# Mutating a minibinder against a Sphingomonas hemerythrin-like protein

The target is a hemerythrin-like domain-containing protein from Sphingomonas, or possibly one domain of it: MLHRDRLSEEHKAIEAVAAGLLGLCATRPLDPGAVARARWQLSRLLLAHLATEDQLLYPLLERDPSPEVANLSRRMQAQMGGLADAFKAYMRDWDGTALAADPDGFVHATRAVLAALGQRIRQEESQLYRHIPPPSAPRTVDAAPRRA

The starting design is a 76-residue minibinder: MESDEERLERLKRLLQRVQDRLDELFERYERRFYRDGDPDEFARAFDRLLRLFLRMLEMSEAEFFAAAERFLRRDR

In silico complex, binder last:
Amino acid sequence: MLHRDRLSEEHKAIEAVAAGLLGLCATRPLDPGAVARARWQLSRLLLAHLATEDQLLYPLLERDPSPEVANLSRRMQAQMGGLADAFKAYMRDWDGTALAADPDGFVHATRAVLAALGQRIRQEESQLYRHIPPPSAPRTVDAAPRRA
Amino acid sequence: MESDEERLERLKRLLQRVQDRLDELFERYERRFYRDGDPDEFARAFDRLLRLFLRMLEMSEAEFFAAAERFLRRDR
């Protein structure tokens, strides 16, 4: 179900875990257990959230009767619709062996993917989410024709 | 028939169940590592869990449903 408040709450939870991961990246030596835990928690929250957005939200708004909303949604998906794939690639590329071999590369890659996430969250909150329709009112029977 | 929204919610619930089971496995290895465990064993266990999860995410929806149901059934 597409609810603006639920999606924004998910953004807040995602941002909290992302901030924790960035804090871990700022320390040396990296704590591999804490990093592993934070990346796992981020994946739990982020992938389901992006699936909802990519499979339901963006297609809905791309069909919005307002051409301005539909065009905004298409532009934002064109710019940022690859984040789920990029995040999965990031998780795959930076397993424990790769992290141990190149901690600075890991930190750079983490900062890059989290910067892209932050940009998507900011743009969705400021430009897109205001166009999410309110939850449907219960539909009554359409017993009589109503003027448009 | 099932709407796209209903199908996605079903996928998300199944994904959550897989993640919860993986988290339980991760926590069991973390507890063993904390007491008398081997740090390298902990790192390898995490990598195995992560690779399993990522392989599931690369599947089509139909393949994911089948793999997740097998995983949840086997790993009671």
């Amino acid at each position: 179900m597409l609810h603006r408040d639920r999606l924004s709450e998910e953004h807040k939870a995602i941002e909290a875990v992302a901030a924790g991961l960035l804090g871990l990246c700022a320390t040396r030596p990296l704590d591999p257990g804490a990093v592993a835990r934070a990346r796992w928690q981020l994946s739990r929250l982020l992938l389901a959230h992006l699936a909802t957005e990519d499979q339901l939200l963006y297609p809905l708004l791309e069909r919005d009767p307002s051409p301005e909303v539909a065009n905004l949604s298409r532009r934002m998906q064109a710019q940022m619709g690859g984040l789920a794939d990029a995040f999965k690639a990031y998780m795959r590329d930076w397993d424990g062996t790769a992290l141990a071999a190149d901690p600075d590369g890991f930190v750079h890659a983490t900062r890059a993917v989290l910067a892209a996430l932050g940009q998507r969250i900011r743009q969705e909150e400021s430009q897109l989410y205001r166009h999410i329709p309110p939850p449907s009112a219960p539909r009554t029977v359409d017993a009589a024709p109503r003027r448009a | 028939m099932e709407s796209d929204e209903e199908r996605l919610e079903r996928l998300k619930r199944l994904l959550q169940r897989v993640q919860d089971r993986l988290d339980e496995l991760f926590e069991r290895y973390e507890r063993r590592f904390y007491r008398d465990g081997d740090p390298d064993e902990f790192a390898r266990a995490f990598d195995r869990l992560l690779r399993l999860f990522l392989r599931m995410l690369e599947m089509s929806e139909a393949e994911f449903f089948a793999a997740a149901e097998r995983f949840l059934r086997r790993d009671r």

The site is mostly helical. The target offers nonpolar surface at Ala36, Trp40, Leu47, Leu56 and Met91, among the positive charges of Arg37, Arg44, Lys88 and Arg92 and beside a loop carrying Asp95. The binder lays two helices against it. All structures and binding effects here are computed, not measured.

## Q19E, D47N and L72H

In the binder's first helix, Gln19 lies against target Trp40 and Arg44, with a backbone hydrogen bond to the latter. In its second, Asp47 meets target Asp95 and hydrogen-bonds to the Gly96 backbone, while binder Leu72 has no steady partner. By your best estimate, do Q19E, D47N and L72H together strengthen, weaken or preserve binding?

They weaken it greatly, by this estimate, and the starting design stays. The mutant cannot be placed reliably on the target, and no single mutation can be blamed.

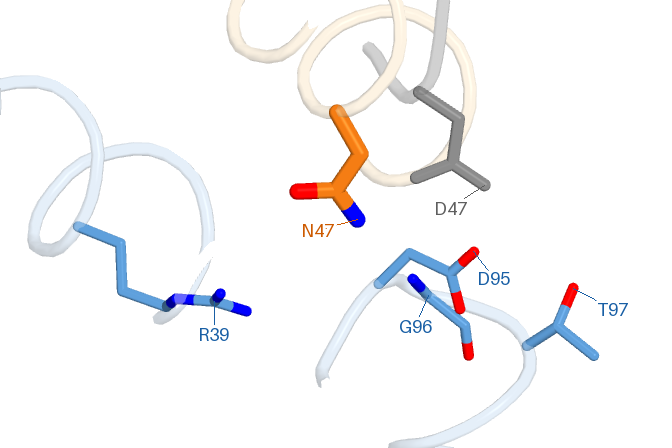
D47N near target Arg39, Asp95, Gly96 and Thr97, with the old side chain gray, the new one orange and target residues blue. Here and below, any dashes link polar atoms that lie close in one sampled model; the discussion ignores those that don't recur across predictions.

## E58K

Glu58, in the binder's second helix, forms a salt bridge with target Arg92. Is E58K likely to strengthen binding?

No, it probably weakens it sharply, and no dependable binding mode emerges. Reversing the charge presumably turns attraction to the arginine into repulsion.

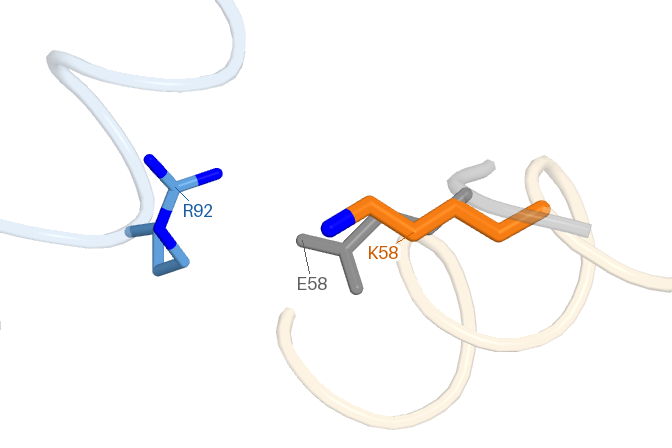
E58K beside target Arg92.

## F53V

Phe53, in the binder's second helix, rests against target Trp40 and Leu47. Can you assess whether F53V makes a better or a worse binder?

A far worse one is predicted, with no convincing placement on the target. Valine is probably too short to cover the nonpolar surface that the ring reaches.

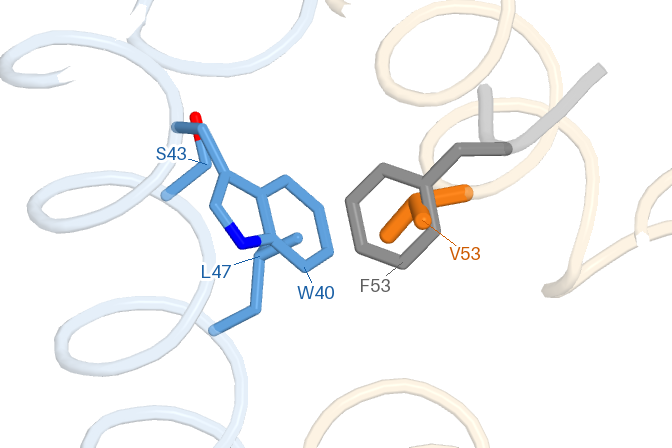
F53V with target Trp40, Ser43 and Leu47.

## P39L, D47N and L50V

Along the binder's second helix, Pro39 has no lasting target contact, Asp47 meets target Asp95 and Gly96, and Leu50 leans on target Met91. What do P39L, D47N and L50V do to binding?

They strengthen predicted binding greatly, and all three are carried forward in the best design so far. Leu39 reaches target Pro32, Asn47 stays against target Asp95 without the hydrogen bond to Gly96, and Val50 still meets target Met91.

The binder also shifts. Its Phe26, Leu49 and Phe53 gain contact with target Ala36, Trp40 and Arg44, respectively, while its Leu8 leaves target Gln55 and its Gln19 loses the backbone hydrogen bond. Leucine may supply a nonpolar anchor and suit the helix better than proline, and asparagine may ease repulsion from target Asp95, but the credit cannot be divided.

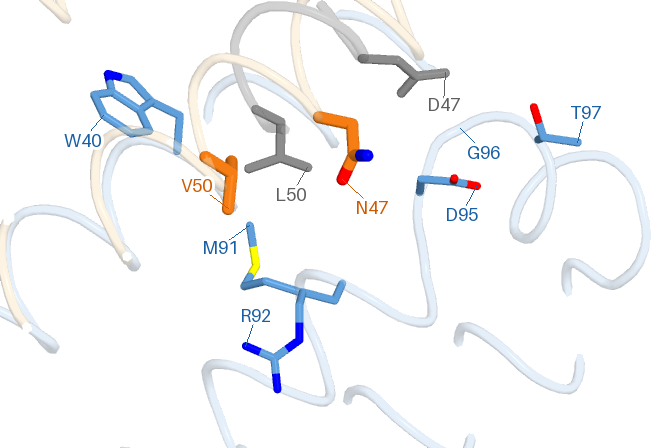
D47N and L50V with target Trp40, Met91, Arg92, Asp95 and Gly96.

## L72H

Leu72, near the binder's C-terminus, has no steady target contact. Suppose L72H is present. Does the design become a poorer binder?

Yes, a much poorer one, as modelled. His72 finds no partner either, and binder Phe46 loses target Met91. Local contacts do not explain the drop, though histidine's lower helix propensity might contribute.

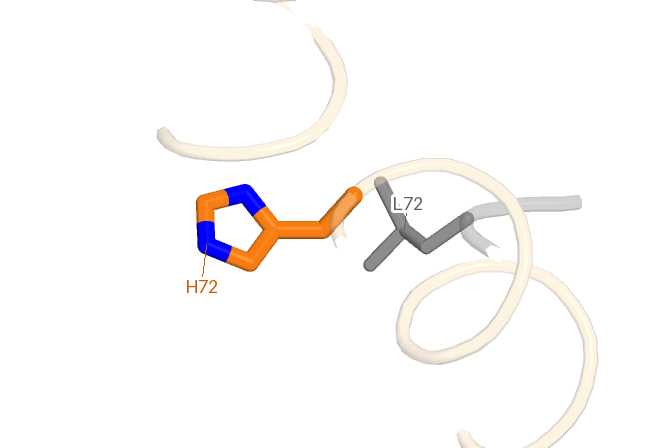
L72H, with no target residue close enough to draw.

## Q19M, F46M and F53Q

Binder Gln19 now only grazes target Arg44 and Ala48. Binder Phe46 nestles among target Ala36, Trp40 and Met91, and binder Phe53 among target Trp40, Arg44 and Leu47. Is the mutant with Q19M, F46M and F53Q predicted to improve on the best design so far?

No, it is a large predicted step backward. Met19 lies along target Arg44, Met46 merely brushes target Trp40, and Gln53 meets that tryptophan while hydrogen-bonding to target Ser43. A salt bridge from binder Glu58 to target Lys88 disappears. Losing both aromatic rings plausibly outweighs the new contacts.

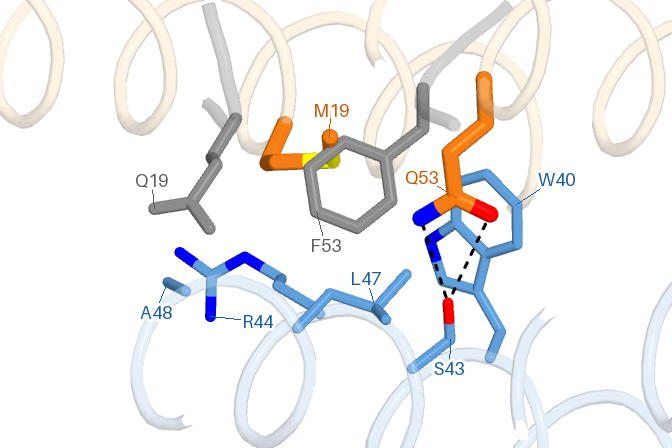
F53Q and Q19M with target Trp40, Ser43, Arg44, Leu47 and Ala48.

## E61I

Glu61, in the binder's second helix, has no consistent target partner. Would you estimate that E61I strengthens, weakens or preserves binding?

It weakens it greatly, by this estimate. Ile61 reaches target Gln55, and binder Gln19 settles against target Arg44, gains that leave the result unexplained.

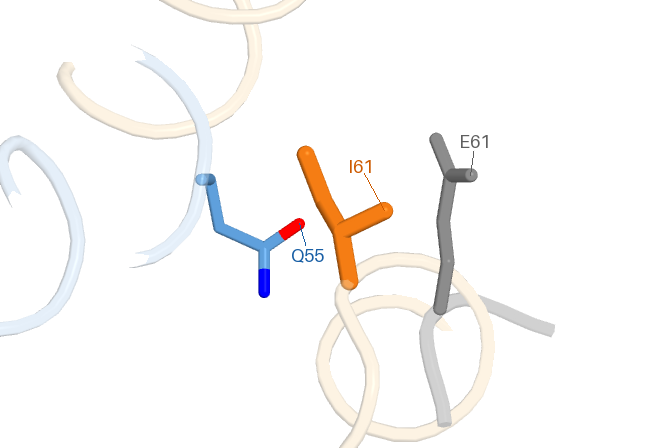
E61I beside target Gln55.

## F46M

Binder Phe46 spans target Ala36, Trp40 and Met91. Is F46M alone likely to strengthen binding?

No, it probably weakens it severely. Met46 only skims target Ala36, and binder Glu58 loses its salt bridge to target Lys88. A flexible chain seems a poor substitute for a broad, rigid ring, even though both are nonpolar.

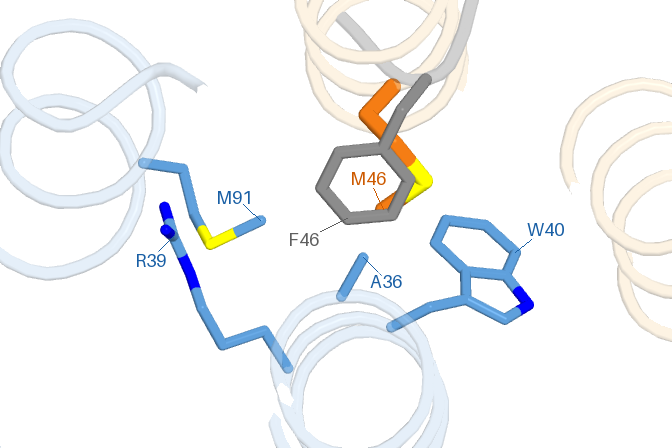
F46M with target Ala36, Arg39, Trp40 and Met91.

## F46I

F46I replaces the same ring, which contacts target Ala36, Trp40 and Met91, with a branched side chain. Would you judge the mutant a better or a worse binder?

A far worse binder, by prediction. Ile46 keeps no steady hold on the target. Together with the methionine result, this suggests that the position needs phenylalanine's size and flat shape as well as its hydrophobicity.

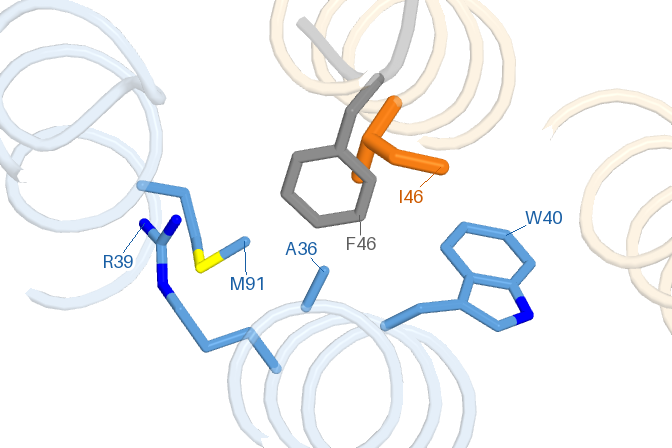
F46I with target Ala36, Arg39, Trp40 and Met91.

## L39M

Binder Leu39 sits against target Pro32. What does L39M do to binding?

It weakens computed binding greatly. Met39 still meets that proline, and binder Gln19 gains contact with target Arg44, so the contacts offer no explanation. Methionine's greater flexibility may carry a cost.

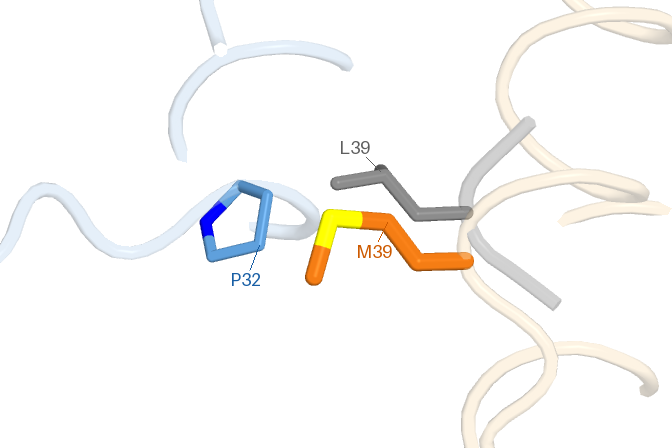
L39M beside target Pro32.

## L8V, L39E and L54D

Binder Leu8, in the first helix, touches target Leu56, while binder Leu39 and Leu54, in the second, touch target Pro32 and Lys88, respectively. Suppose L8V, L39E and L54D are present. Is this a poorer binder?

Yes, a poorer one is expected. Asp54 adds a salt bridge to target Lys88, but Val8 only grazes target Met1 and Leu56, and Glu39 hardly reaches target Pro32. Binder Phe46 gains target Arg39, and target Trp40 trades contact with binder Phe53 for Val50. Thinner nonpolar packing may cost more than the salt bridge returns.

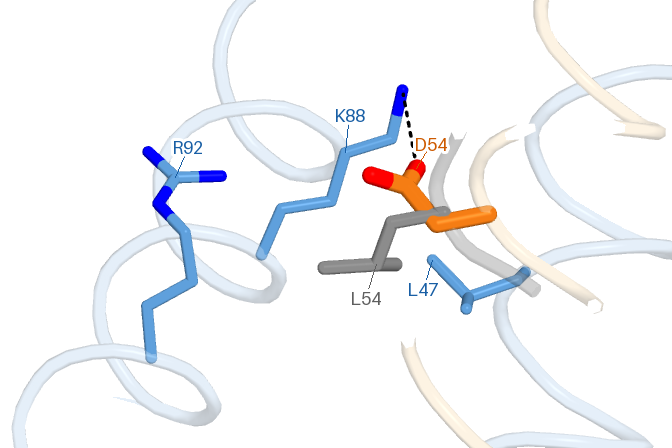
L54D with target Leu47, Lys88 and Arg92.

## F26Q

Phe26, in the binder's first helix, covers target Ala36, Arg37 and Trp40. Is F26Q predicted to improve on the best design so far?

No, the prediction is a large step backward, with no trustworthy bound arrangement. A polar amide probably cannot replace the ring against this largely nonpolar patch.

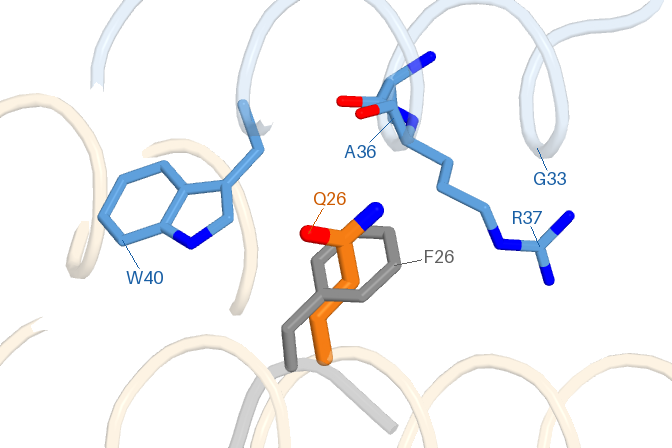
F26Q with target Gly33, Ala36, Arg37 and Trp40.

## E9H, E30A and E41R

In the binder's first helix, Glu9 brushes target Met1 and Glu30 forms a salt bridge with target Arg37. Glu41, in its second, has no steady partner. What is your estimate: do E9H, E30A and E41R strengthen, weaken or preserve binding?

They weaken it, by this estimate. His9 and Arg41 make no lasting target contact, and Ala30 scarcely reaches target Arg37, which pairs with binder Glu27 instead. Making the binder less negative may suit this arginine-rich site poorly, although the individual effects are unknown.

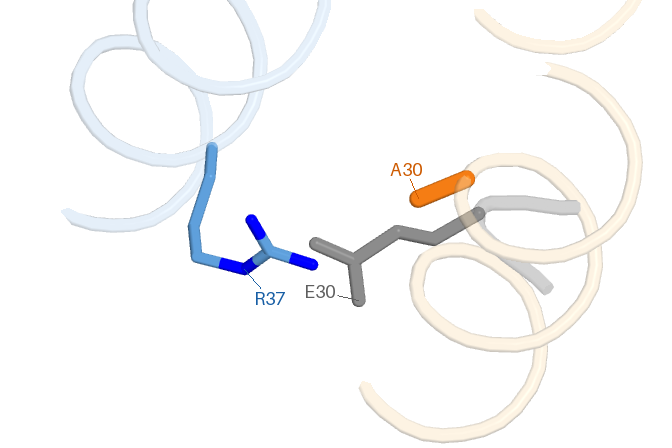
E30A beside target Arg37.

## S60F

Ser60, in the binder's second helix, makes no regular contact with the target. Is S60F likely to strengthen binding?

Yes, likely by a wide margin, and S60F joins P39L, D47N and L50V in the best design so far. Phe60 itself only brushes target Ala51. Elsewhere, binder Leu15 gains target Ala48 and binder Gln19 gains target Arg44, while target Lys88 leaves binder Leu54 and Glu58 for a salt bridge with binder Glu61. The ring's light contact hardly explains the gain, so it may act indirectly, by favoring the helix or adjusting how the binder sits.

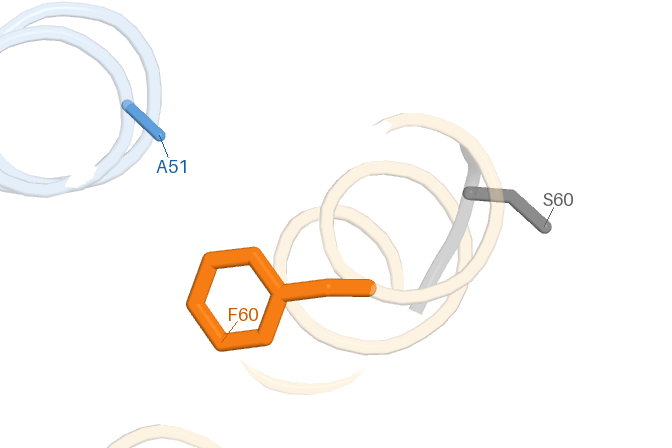
S60F near target Ala51, with the old binder laid onto the new pose.

## Q19E

Binder Gln19 now lies against target Arg44 and hydrogen-bonds to its backbone. Could you assess whether Q19E yields a better or a worse binder?

A much worse binder, as computed, although Glu19 forms a salt bridge with that arginine. Binder Glu61 and Phe65 gain target Ala51, and Phe65 also reaches target Thr52, but binder Glu5, Leu15 and Phe64 lose target Met1, Ala48 and Gln55, respectively. Glutamate's side chain cannot donate a hydrogen bond to a backbone carbonyl as glutamine's can, which may unsettle the fit.

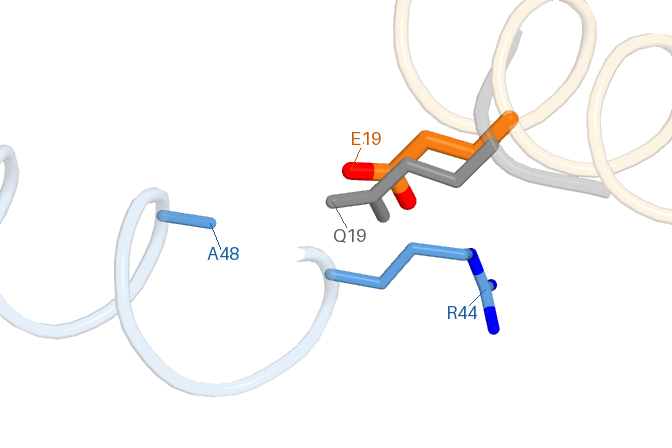
Q19E with target Arg44 and Ala48.

## Q19E, E30A and E61I

Binder Gln19 holds the backbone of target Arg44, while binder Glu30 and Glu61 form salt bridges with target Arg37 and Lys88. What do Q19E, E30A and E61I do to binding?

They weaken predicted binding drastically, leaving no reliable placement. Q19E alone is already unfavorable, as is E61I in an earlier design, and removing the partners of those positive charges plausibly adds to the harm.

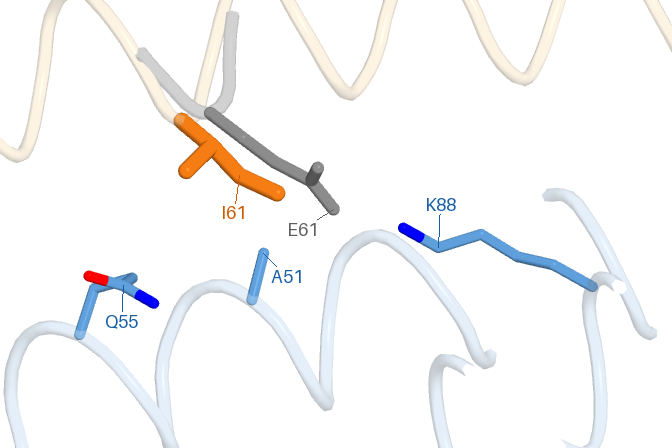
E61I with target Ala51, Gln55 and Lys88.

## F26V, L39W and N47H

Binder Phe26 covers target Ala36, Arg37 and Trp40, and binder Leu39 meets target Pro32. Binder Asn47 touches target Asp95 and now hydrogen-bonds to the Gly96 backbone. Suppose F26V, L39W and N47H are present. Does the design become a poorer binder?

Yes, a far poorer one is predicted. Val26 retains only target Trp40, Trp39 stays on target Pro32, and His47 touches and hydrogen-bonds to target Asp95. Binder Glu30 adds packing against target Arg37, while binder Phe46 loses target Met91. Losing the ring at position 26 is a plausible cause, consistent with F26Q, but it is not isolated here.

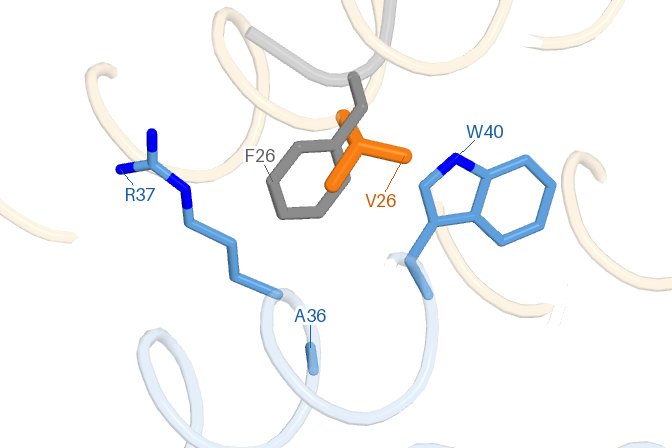
F26V with target Ala36, Arg37 and Trp40.

## The resulting design

The best design overall carries P39L, D47N, L50V and S60F, and is predicted to bind far better than the start, with a confidently modelled interface: MESDEERLERLKRLLQRVQDRLDELFERYERRFYRDGDLDEFARAFNRLVRLFLRMLEMFEAEFFAAAERFLRRDR

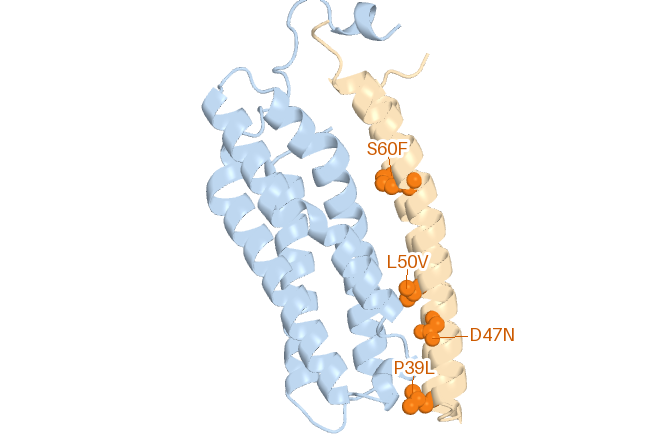
The final complex, with the target pale blue, the binder pale orange and side chains that differ from the start as orange spheres.

## What this target wants from a binder

The predictions favor an aromatic cluster around target Trp40, formed by binder Phe26, Phe46 and Phe53. Every replacement tried alone at these positions is strongly unfavorable. Nearby, they favor binder Leu39 against target Pro32, neutral Asn47 beside target Asp95, and Val50 against target Met91, although the last two are supported only as part of a group.

They also favor glutamine at binder position 19, hydrogen-bonded to the backbone of target Arg44, and acidic side chains facing the target's positive charges. In the final model, binder Asp20 and Asp23 pair with target Arg44, binder Glu30 with target Arg37, and binder Glu61 with target Lys88. Toward the binder's C-terminus, the predictions prefer Phe60 to serine and Leu72 to histidine. That leucine ends up beside target Leu56, along with binder Phe64 and Phe71.

The changes to avoid, by these predictions, are shrinking the aromatic rings or making them polar, placing a positive charge opposite target Arg92, and stripping away acidic partners. Even mild-looking mutations such as L39M and Q19E can be costly, and an added contact or salt bridge does not by itself mean better predicted binding.